# Side-chain changes in a minibinder against a cyanobacterial DUF309 protein

Target, a DUF309 domain-containing protein from Cyanobacteriota: MSETMPQEFWQGVEQFNSGQFYACHDTLEALWIEASEPEKTLYQGILQIAVALYHLRNNNLRGAAILLGEGSNRLRRYPDTYGGINVDELLSQSAALLTILQQTGVNNISADELLQSQVLPIPRILLSQD

Starting design, a 66-residue minibinder: MTKEEIVREGLAFIEEHRGKKMADYYRRVGERDKDRFLRAFRGFLMINLLWDTPEGKRFMRELAKQ

Predicted complex (target, then binder):
């Protein structure tokens, strides 16, 4: 049971998984500002991935790639499961997406073209008990 | 800029980009410790990709002096 994480964390997870990346951004940024370690870096990692996905949707591939890389790097510090979520899976999905964005930048393909082609795997946060 | 000026102008910048409710979270952090605000504000600029804007570059330069 993930009884140690605040309710706002789970609200952020739900928002992330429903594609409400800007709402997730709001929820997790507010939580992150006052948080202490070890949770503060976890929140920042997830937060940056959410903001990256928001920017991707708005056709800012460079900004998305920067935030995705920084967010993923912060998550590398955690066990495969932490805080009731599967951190390893989120990290793996985010790394896979980052690779696609880096290749897209080389080929000058827009985010709109990628989204329509459905080659763009959007990360989801899996619960550790799933 | 002084720390006080960075806090005042930084809060206005946060409000402009993220709204009053979010700016109030940063304000509460800074009420006890201006240095804590400065660190949070640097994070704000990085998280929101504002560090590479004209205003953001100015703030980053001023934060580096502190």
């Amino acid at each position: 049971m993930s009884e140690t994480m605040p309710q706002e964390f789970w609200q952020g997870v739900e928002q992330f998984n429903s594609g409400q990346f800007y709402a997730c951004h709001d929820t997790l940024e507010a939580l992150w500002i006052e948080a202490s370690e070890p949770e503060k870096t976890l929140y920042q990692g997830i937060l940056q991935i959410a903001v990256a996905l928001y920017h991707l949707r708005n056709n800012n591939l460079r900004g998305a790639a920067i935030l995705l890389g920084e967010g993923s790097n912060r998550l590398r510090r955690y066990p495969d499961t932490y805080g009731g979520i599967n951190v390893d899976e989120l990290l793996s999905q985010s790394a896979a997406l980052l690779t696609i964005l880096q290749q897209t930048g080389v080929n000058n393909i827009s985010a709109d073209e990628l989204l329509q082609s459905q080659v763009l795997p959007i990360p989801r946060i899996l619960l550790s008990q799933d | 800029m002084t720390k006080e000026e960075i806090v005042r102008e930084g809060l206005a910048f946060i409000e402009e980009h993220r709204g009053k409710k979010m700016a109030d979270y940063y304000r509460r952090v800074g009420e006890r410790d201006k240095d804590r605000f400065l660190r949070a504000f640097r994070g704000f600029l990085m998280i929101n990709l504002l560090w590479d804007t004209p205003e953001g570059k100015r703030f980053m330069r001023e934060l580096a002096k502190q």

The site on the target was mostly helical. It included an acidic patch at D26 and E29, beside Y22 and H25, and a nonpolar surface formed by A30, W32, I33 and L47. Further along the chain, G63, I66 and L67 offered more nonpolar surface, flanked by the charged R62, E70 and R74. All structures and binding effects described here were predicted rather than measured.

In the starting design, R18 on binder helix 1 formed salt bridges with target D26 and E29 and hydrogen bonds with target Y22 and H25. Binder helix 2 laid M22, Y25, Y26 and V29 along the target helix that carries D26 to I33. On binder helix 3, I47 rested against target W32, Q44 and L47, and N48 hydrogen-bonded to target H25. In the following loop, binder L49 met target H55, G63 and L67. Each change was made on the running best, initially this design.

## F44V

For the F44V variant, the interface was predicted to bind worse than in the starting design. Binder F44, on helix 3, had only grazed target E29 and W32, yet with valine the binder could not be placed reliably. Such light contacts did not explain the loss, although the large ring may have supported the binder's own fold.

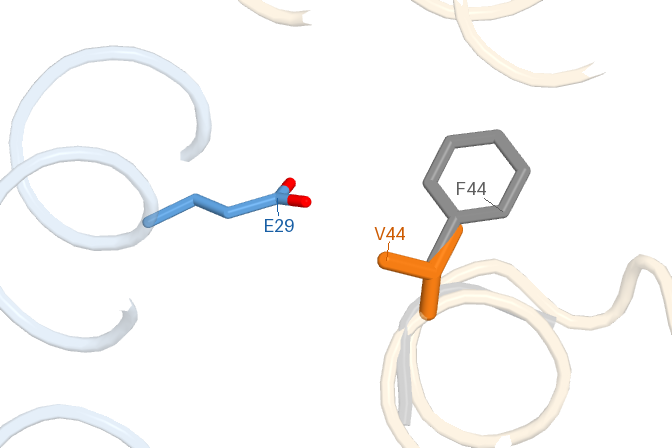
F44V beside target E29, with the old side chain in gray, the new one in orange and the target residue in blue. Dashes in these pictures mark polar contacts in a single prediction; some don't hold up in repeat predictions, and the text doesn't count them.

## R28N

With R28N, binding was expected to be poorer. Binder R28, on helix 2, had made marginal contact with target E34, and the asparagine design gave no dependable model of the complex. Asparagine is shorter and neutral, so it may have given up a useful attraction to the glutamate.

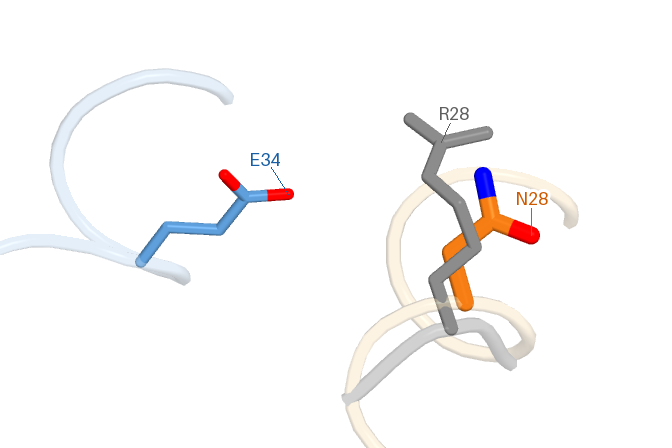
R28N beside target E34.

## Y25R

Y25R retained about the predicted affinity of the running best and was not kept. Arginine at this helix 2 position lay against target A30, as tyrosine had, plausibly through its hydrocarbon stem. Elsewhere, binder R18 gained packing against target D26 but lost its hydrogen bond to target H25, and binder I47 gained contact with target E29. These shifts may have offset one another.

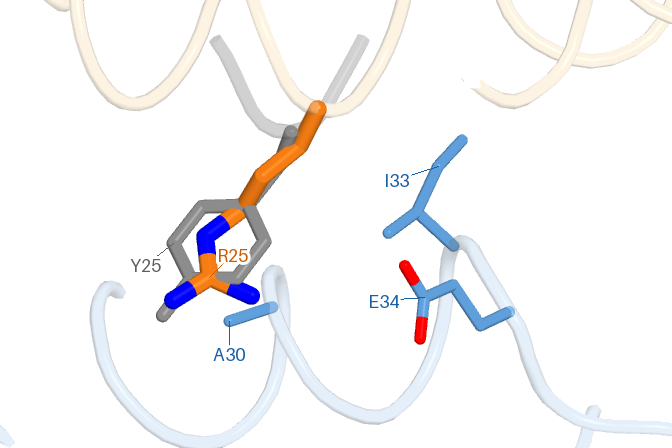
Y25R with target A30, I33 and E34.

## Y25W

Against the running best, Y25W was computed to be worse. The binder's tyrosine had rested on target A30, whereas tryptophan left the binding arrangement uncertain. Since the long but flexible arginine had been tolerated, the difficulty may have been the breadth and rigidity of the indole ring.

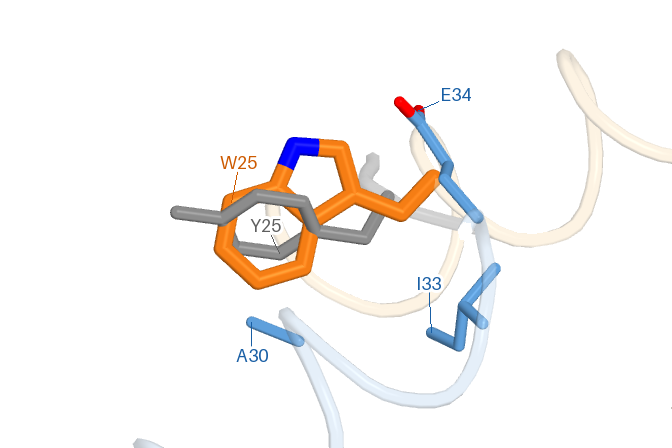
Y25W with target A30, I33 and E34.

## N48S

The N48S interface was modelled as binding worse. Binder N48, on helix 3, had hydrogen-bonded to target H25, and no trustworthy placement emerged with serine. Serine can also form hydrogen bonds, but it is shorter and may have been unable to reach the histidine.

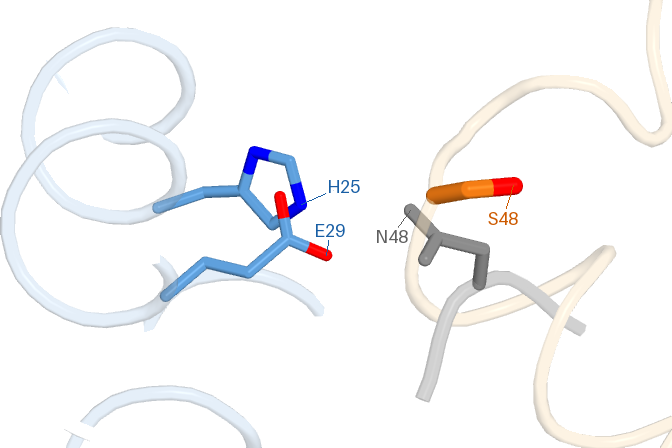
N48S near target H25 and E29.

## G43Y

Introducing G43Y was expected to weaken binding. Binder G43, on helix 3, had sat just within reach of target W32, and the tyrosine design could not be positioned with confidence. Having no side chain, glycine lets helices approach closely, and there was probably too little room here for an aromatic ring.

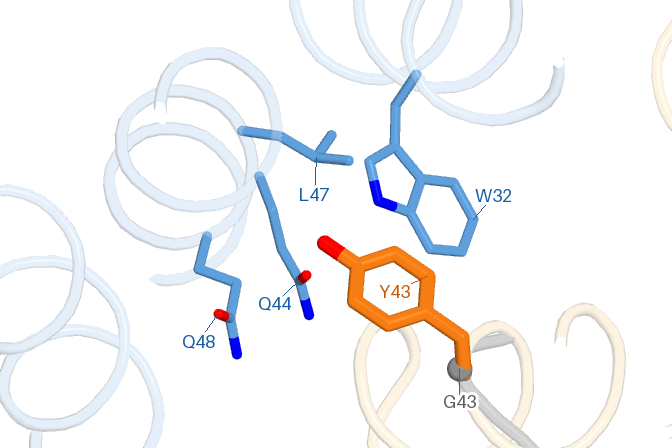
G43Y laid onto the earlier design's pose, with target W32, Q44, L47 and Q48.

## Y26S

Predicted affinity fell with Y26S. On helix 2, binder Y26 had hydrogen-bonded to target E29 while lying against target E29 and I33. The serine design had no well-defined binding mode. It kept a hydroxyl group but presumably lacked both the reach and the packing surface that the ring provided.

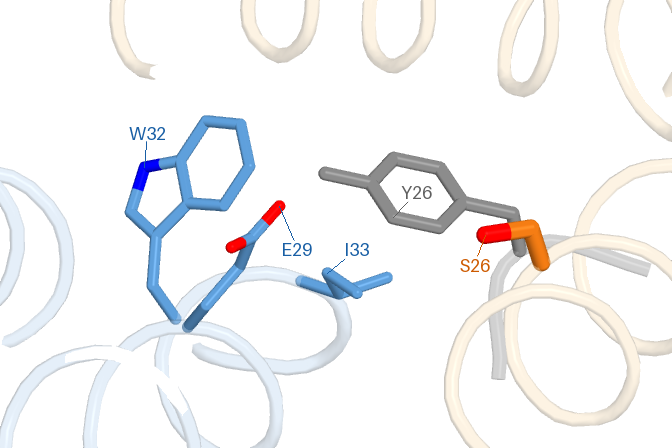
Y26S laid onto the earlier design's pose, with target E29, W32 and I33.

## M46L

Compared with the running best, M46L came out worse in the prediction. Binder M46, on helix 3, had only brushed target L67 and E70, and the leucine design yielded no reliable contacts to compare. Leucine is similarly nonpolar, but its branched shape may have fitted less easily than the flexible methionine.

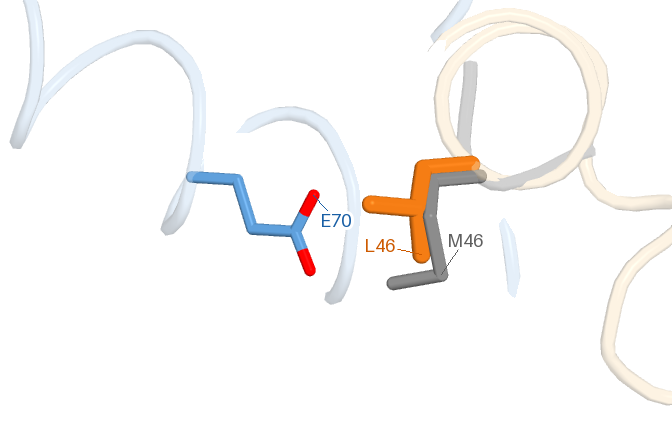
M46L beside target E70.

## M46I

For the M46I variant, the interface was predicted to bind worse. The light contacts of binder M46 with target L67 and E70 again gave way to an uncertain complex. Together with the leucine result, this suggested that branched nonpolar side chains suited the position poorly.

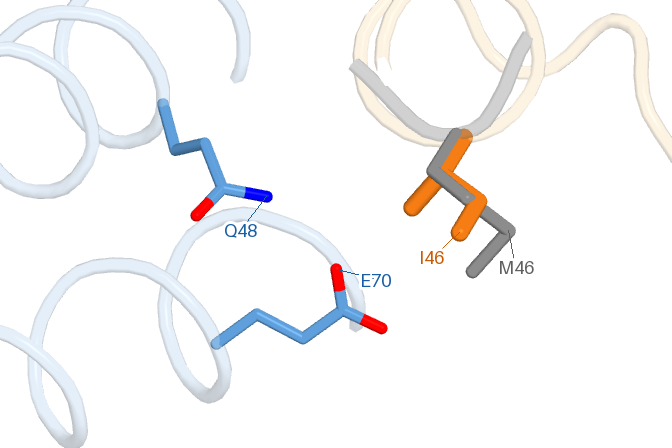
M46I near target Q48 and E70.

## Y26Q

With Y26Q, binding was expected to be poorer. The model did not settle on a convincing arrangement. Glutamine could in principle have replaced the hydrogen bond from binder Y26 to target E29, but it had no flat ring to lay against target E29 and I33.

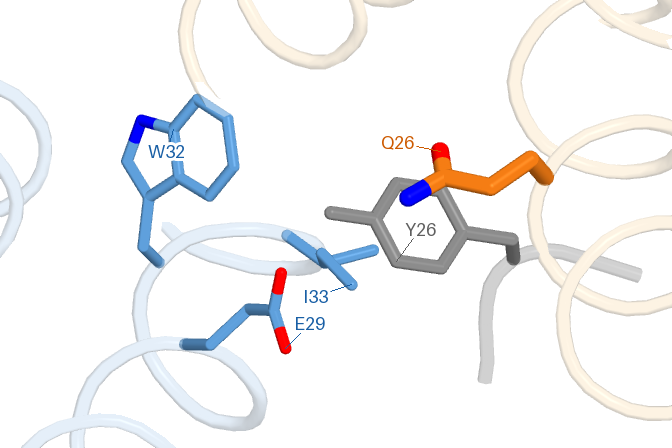
Y26Q with target E29, W32 and I33.

## Y26K

Y26K lowered the predicted affinity relative to the running best. A lysine might have paired with target E29, the partner of the binder's tyrosine, but no dependable structure supported such a salt bridge. Opposite charge alone apparently did not make up for the tyrosine's fit against target E29 and I33.

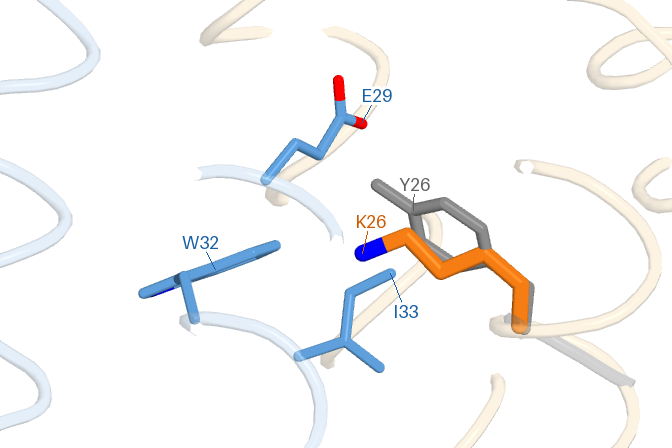
Y26K laid onto the earlier design's pose, with target E29, W32 and I33.

## Y26R

Set against the running best, Y26R was computed to be worse. Arginine offers length, a planar end and hydrogen-bond donors, yet the binder's position on the target became doubtful. The serine, glutamine, lysine and arginine results all suggested that the surface at target E29 and I33 favored tyrosine's combination of ring and hydroxyl.

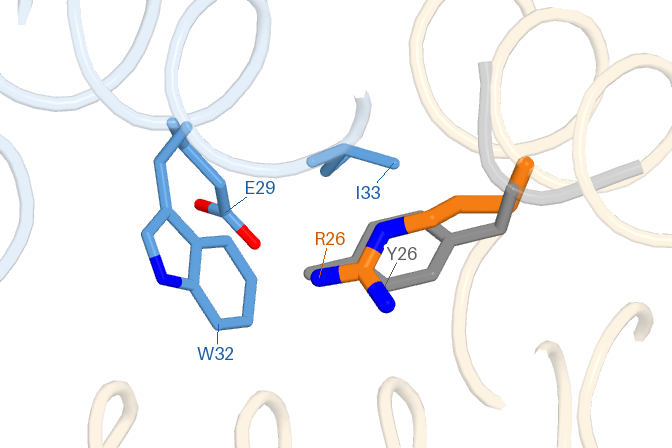
Y26R laid onto the earlier design's pose, with target E29, W32 and I33.

## Y25M

The Y25M interface was predicted to bind about as well as that of the running best. Methionine kept the tyrosine's contact with target A30 and also reached target I33. Binder I47 gained contact with target E29, while binder R18 lost its packing against target H25. The added nonpolar contact brought no clear net benefit, and the starting design remained the running best.

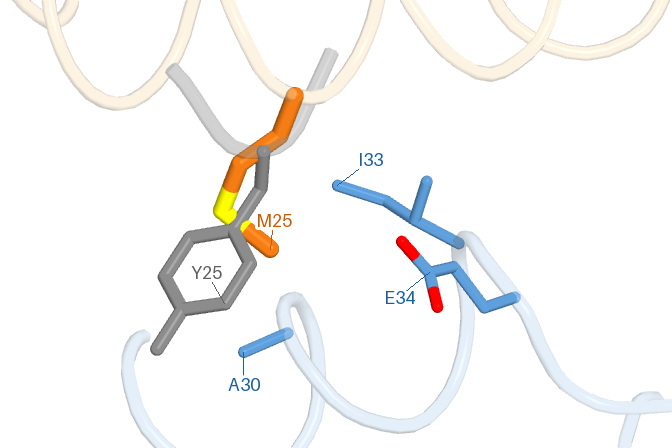
Y25M with target A30, I33 and E34.

## M46E

With M46E, binding was expected to be better, and this design became the running best. Where binder M46 had only skimmed target L67 and E70, glutamate formed a salt bridge with target R74. A basic partner within reach would explain why an acidic side chain helped where leucine and isoleucine had not.

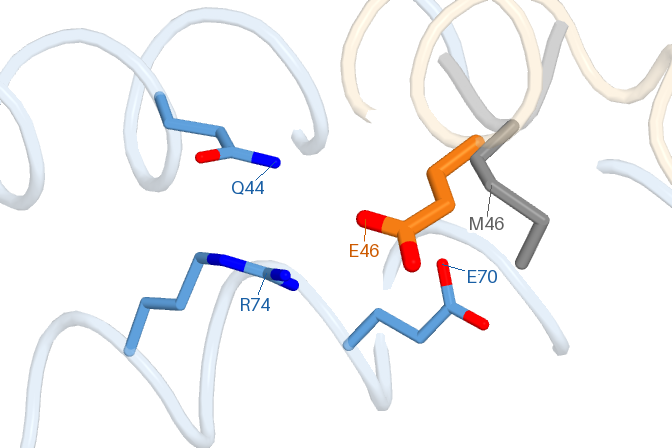
M46E with target Q44, E70 and R74.

## Y25I

Predicted affinity improved when Y25I was added to the M46E design, and both changes were carried forward. Isoleucine sat against target A30 and I33, whereas tyrosine had engaged only A30. Methionine had reached the same residues without a gain, so the contact alone was an incomplete explanation. The more compact, less flexible isoleucine may have fitted more snugly, though the methionine design had also lacked M46E.

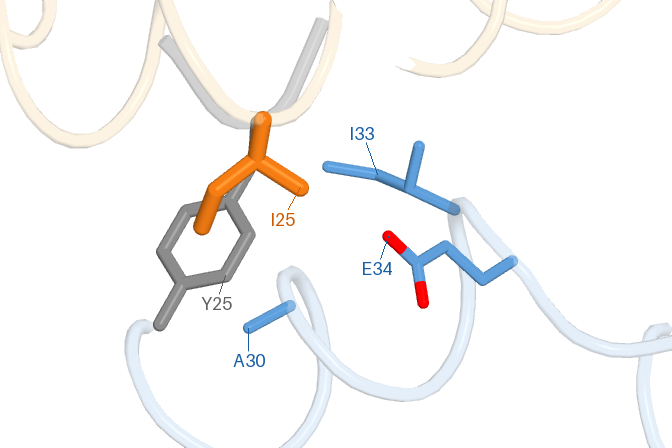
Y25I with target A30, I33 and E34.

## G43R

Relative to the running best, now M46E/Y25I, G43R was computed to be far worse. Binder G43 had lightly touched target W32 and Q44, and arginine left no credible placement of the binder. As with tyrosine, crowding was the likely cause. A positive charge in the neighborhood of target R74 may have added to the penalty.

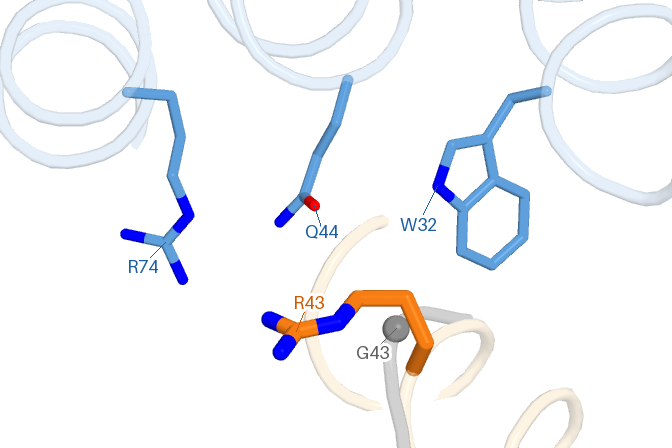
G43R with target W32, Q44 and R74.

## A40N

For the A40N variant, the interface was predicted to bind far better, and the change joined M46E/Y25I in the running best. Binder A40, on helix 3, had scarcely reached target W32. Asparagine lay against that tryptophan and hydrogen-bonded both to the backbone of target I33 and to target K40. Its amide can donate and accept hydrogen bonds, which probably suited a spot where polar groups bordered an aromatic surface.

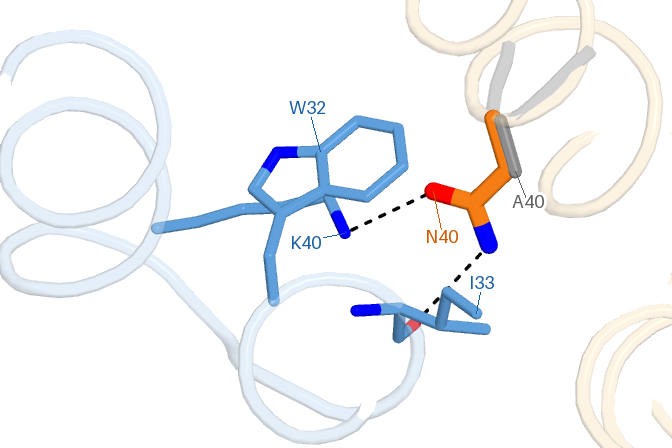
Binder change A40N with target W32, I33 and K40.

## L49Y

With L49Y, binding was expected to be comparable, and the running best kept its leucine. In the loop after helix 3, binder L49 had contacted target H55, G63, I66 and L67. Tyrosine preserved the packing against G63, I66 and L67, lost it against H55 and added a hydrogen bond to target R62. The exchange appeared to be roughly even.

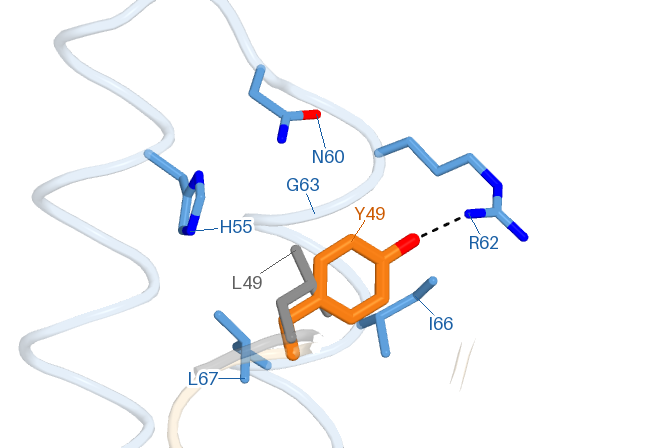
L49Y with target H55, N60, R62, G63, I66 and L67.

## Y25I/A40N/M46E

The best design overall carried Y25I/A40N/M46E: MTKEEIVREGLAFIEEHRGKKMADIYRRVGERDKDRFLRNFRGFLEINLLWDTPEGKRFMRELAKQ

It was predicted to bind far better than the starting design, and its interface was modelled with confidence. Beyond the contacts already described, binder E46 hydrogen-bonded to target Q44, binder Y26 reached target W32, and binder W51 lay against target I66. Binder R28 and D52 formed salt bridges with target E34 and R62, respectively. These additional contacts could not be assigned to any one change.

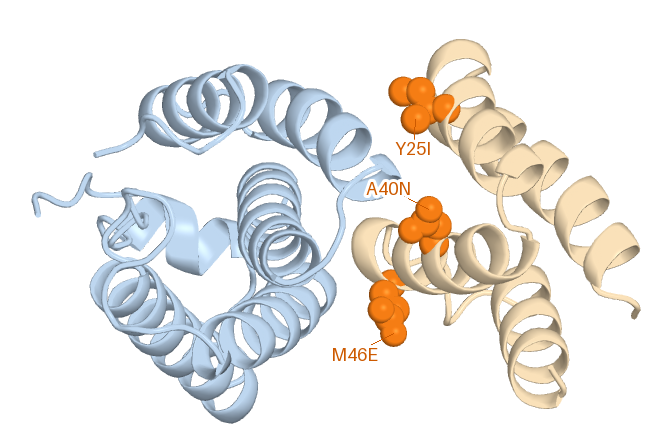
The final complex, with the target in pale blue, the binder in pale orange and the side chains changed by Y25I/A40N/M46E as orange spheres.

## What the target wants from a binder

The predictions favored nonpolar contact around target A30, W32, I33 and L47, supplied by binder I25, Y26, V29 and I47. Binder position 25 did best with the compact isoleucine and tolerated methionine or arginine. Position 26 favored tyrosine, which both packed against the target and hydrogen-bonded to its E29. At binder position 49, either leucine or tyrosine covered target G63, I66 and L67.

Around these surfaces, the predictions favored polar side chains that could reach a specific partner. The largest gain came from asparagine at binder position 40, facing target W32, K40 and the I33 backbone. Glutamate at binder position 46 matched target R74, and binder N48 and R28 were worth keeping opposite target H25 and E34. Binder R18 paired with target D26 and E29 in both the starting and final models, although, like V29 and I47, it was never varied.

The predictions disfavored large side chains in place of binder G43, tryptophan at position 25, and leucine or isoleucine at position 46. They also went against the shorter replacements tried for binder R28, F44 and N48, and against every polar or basic substitute tried for binder Y26.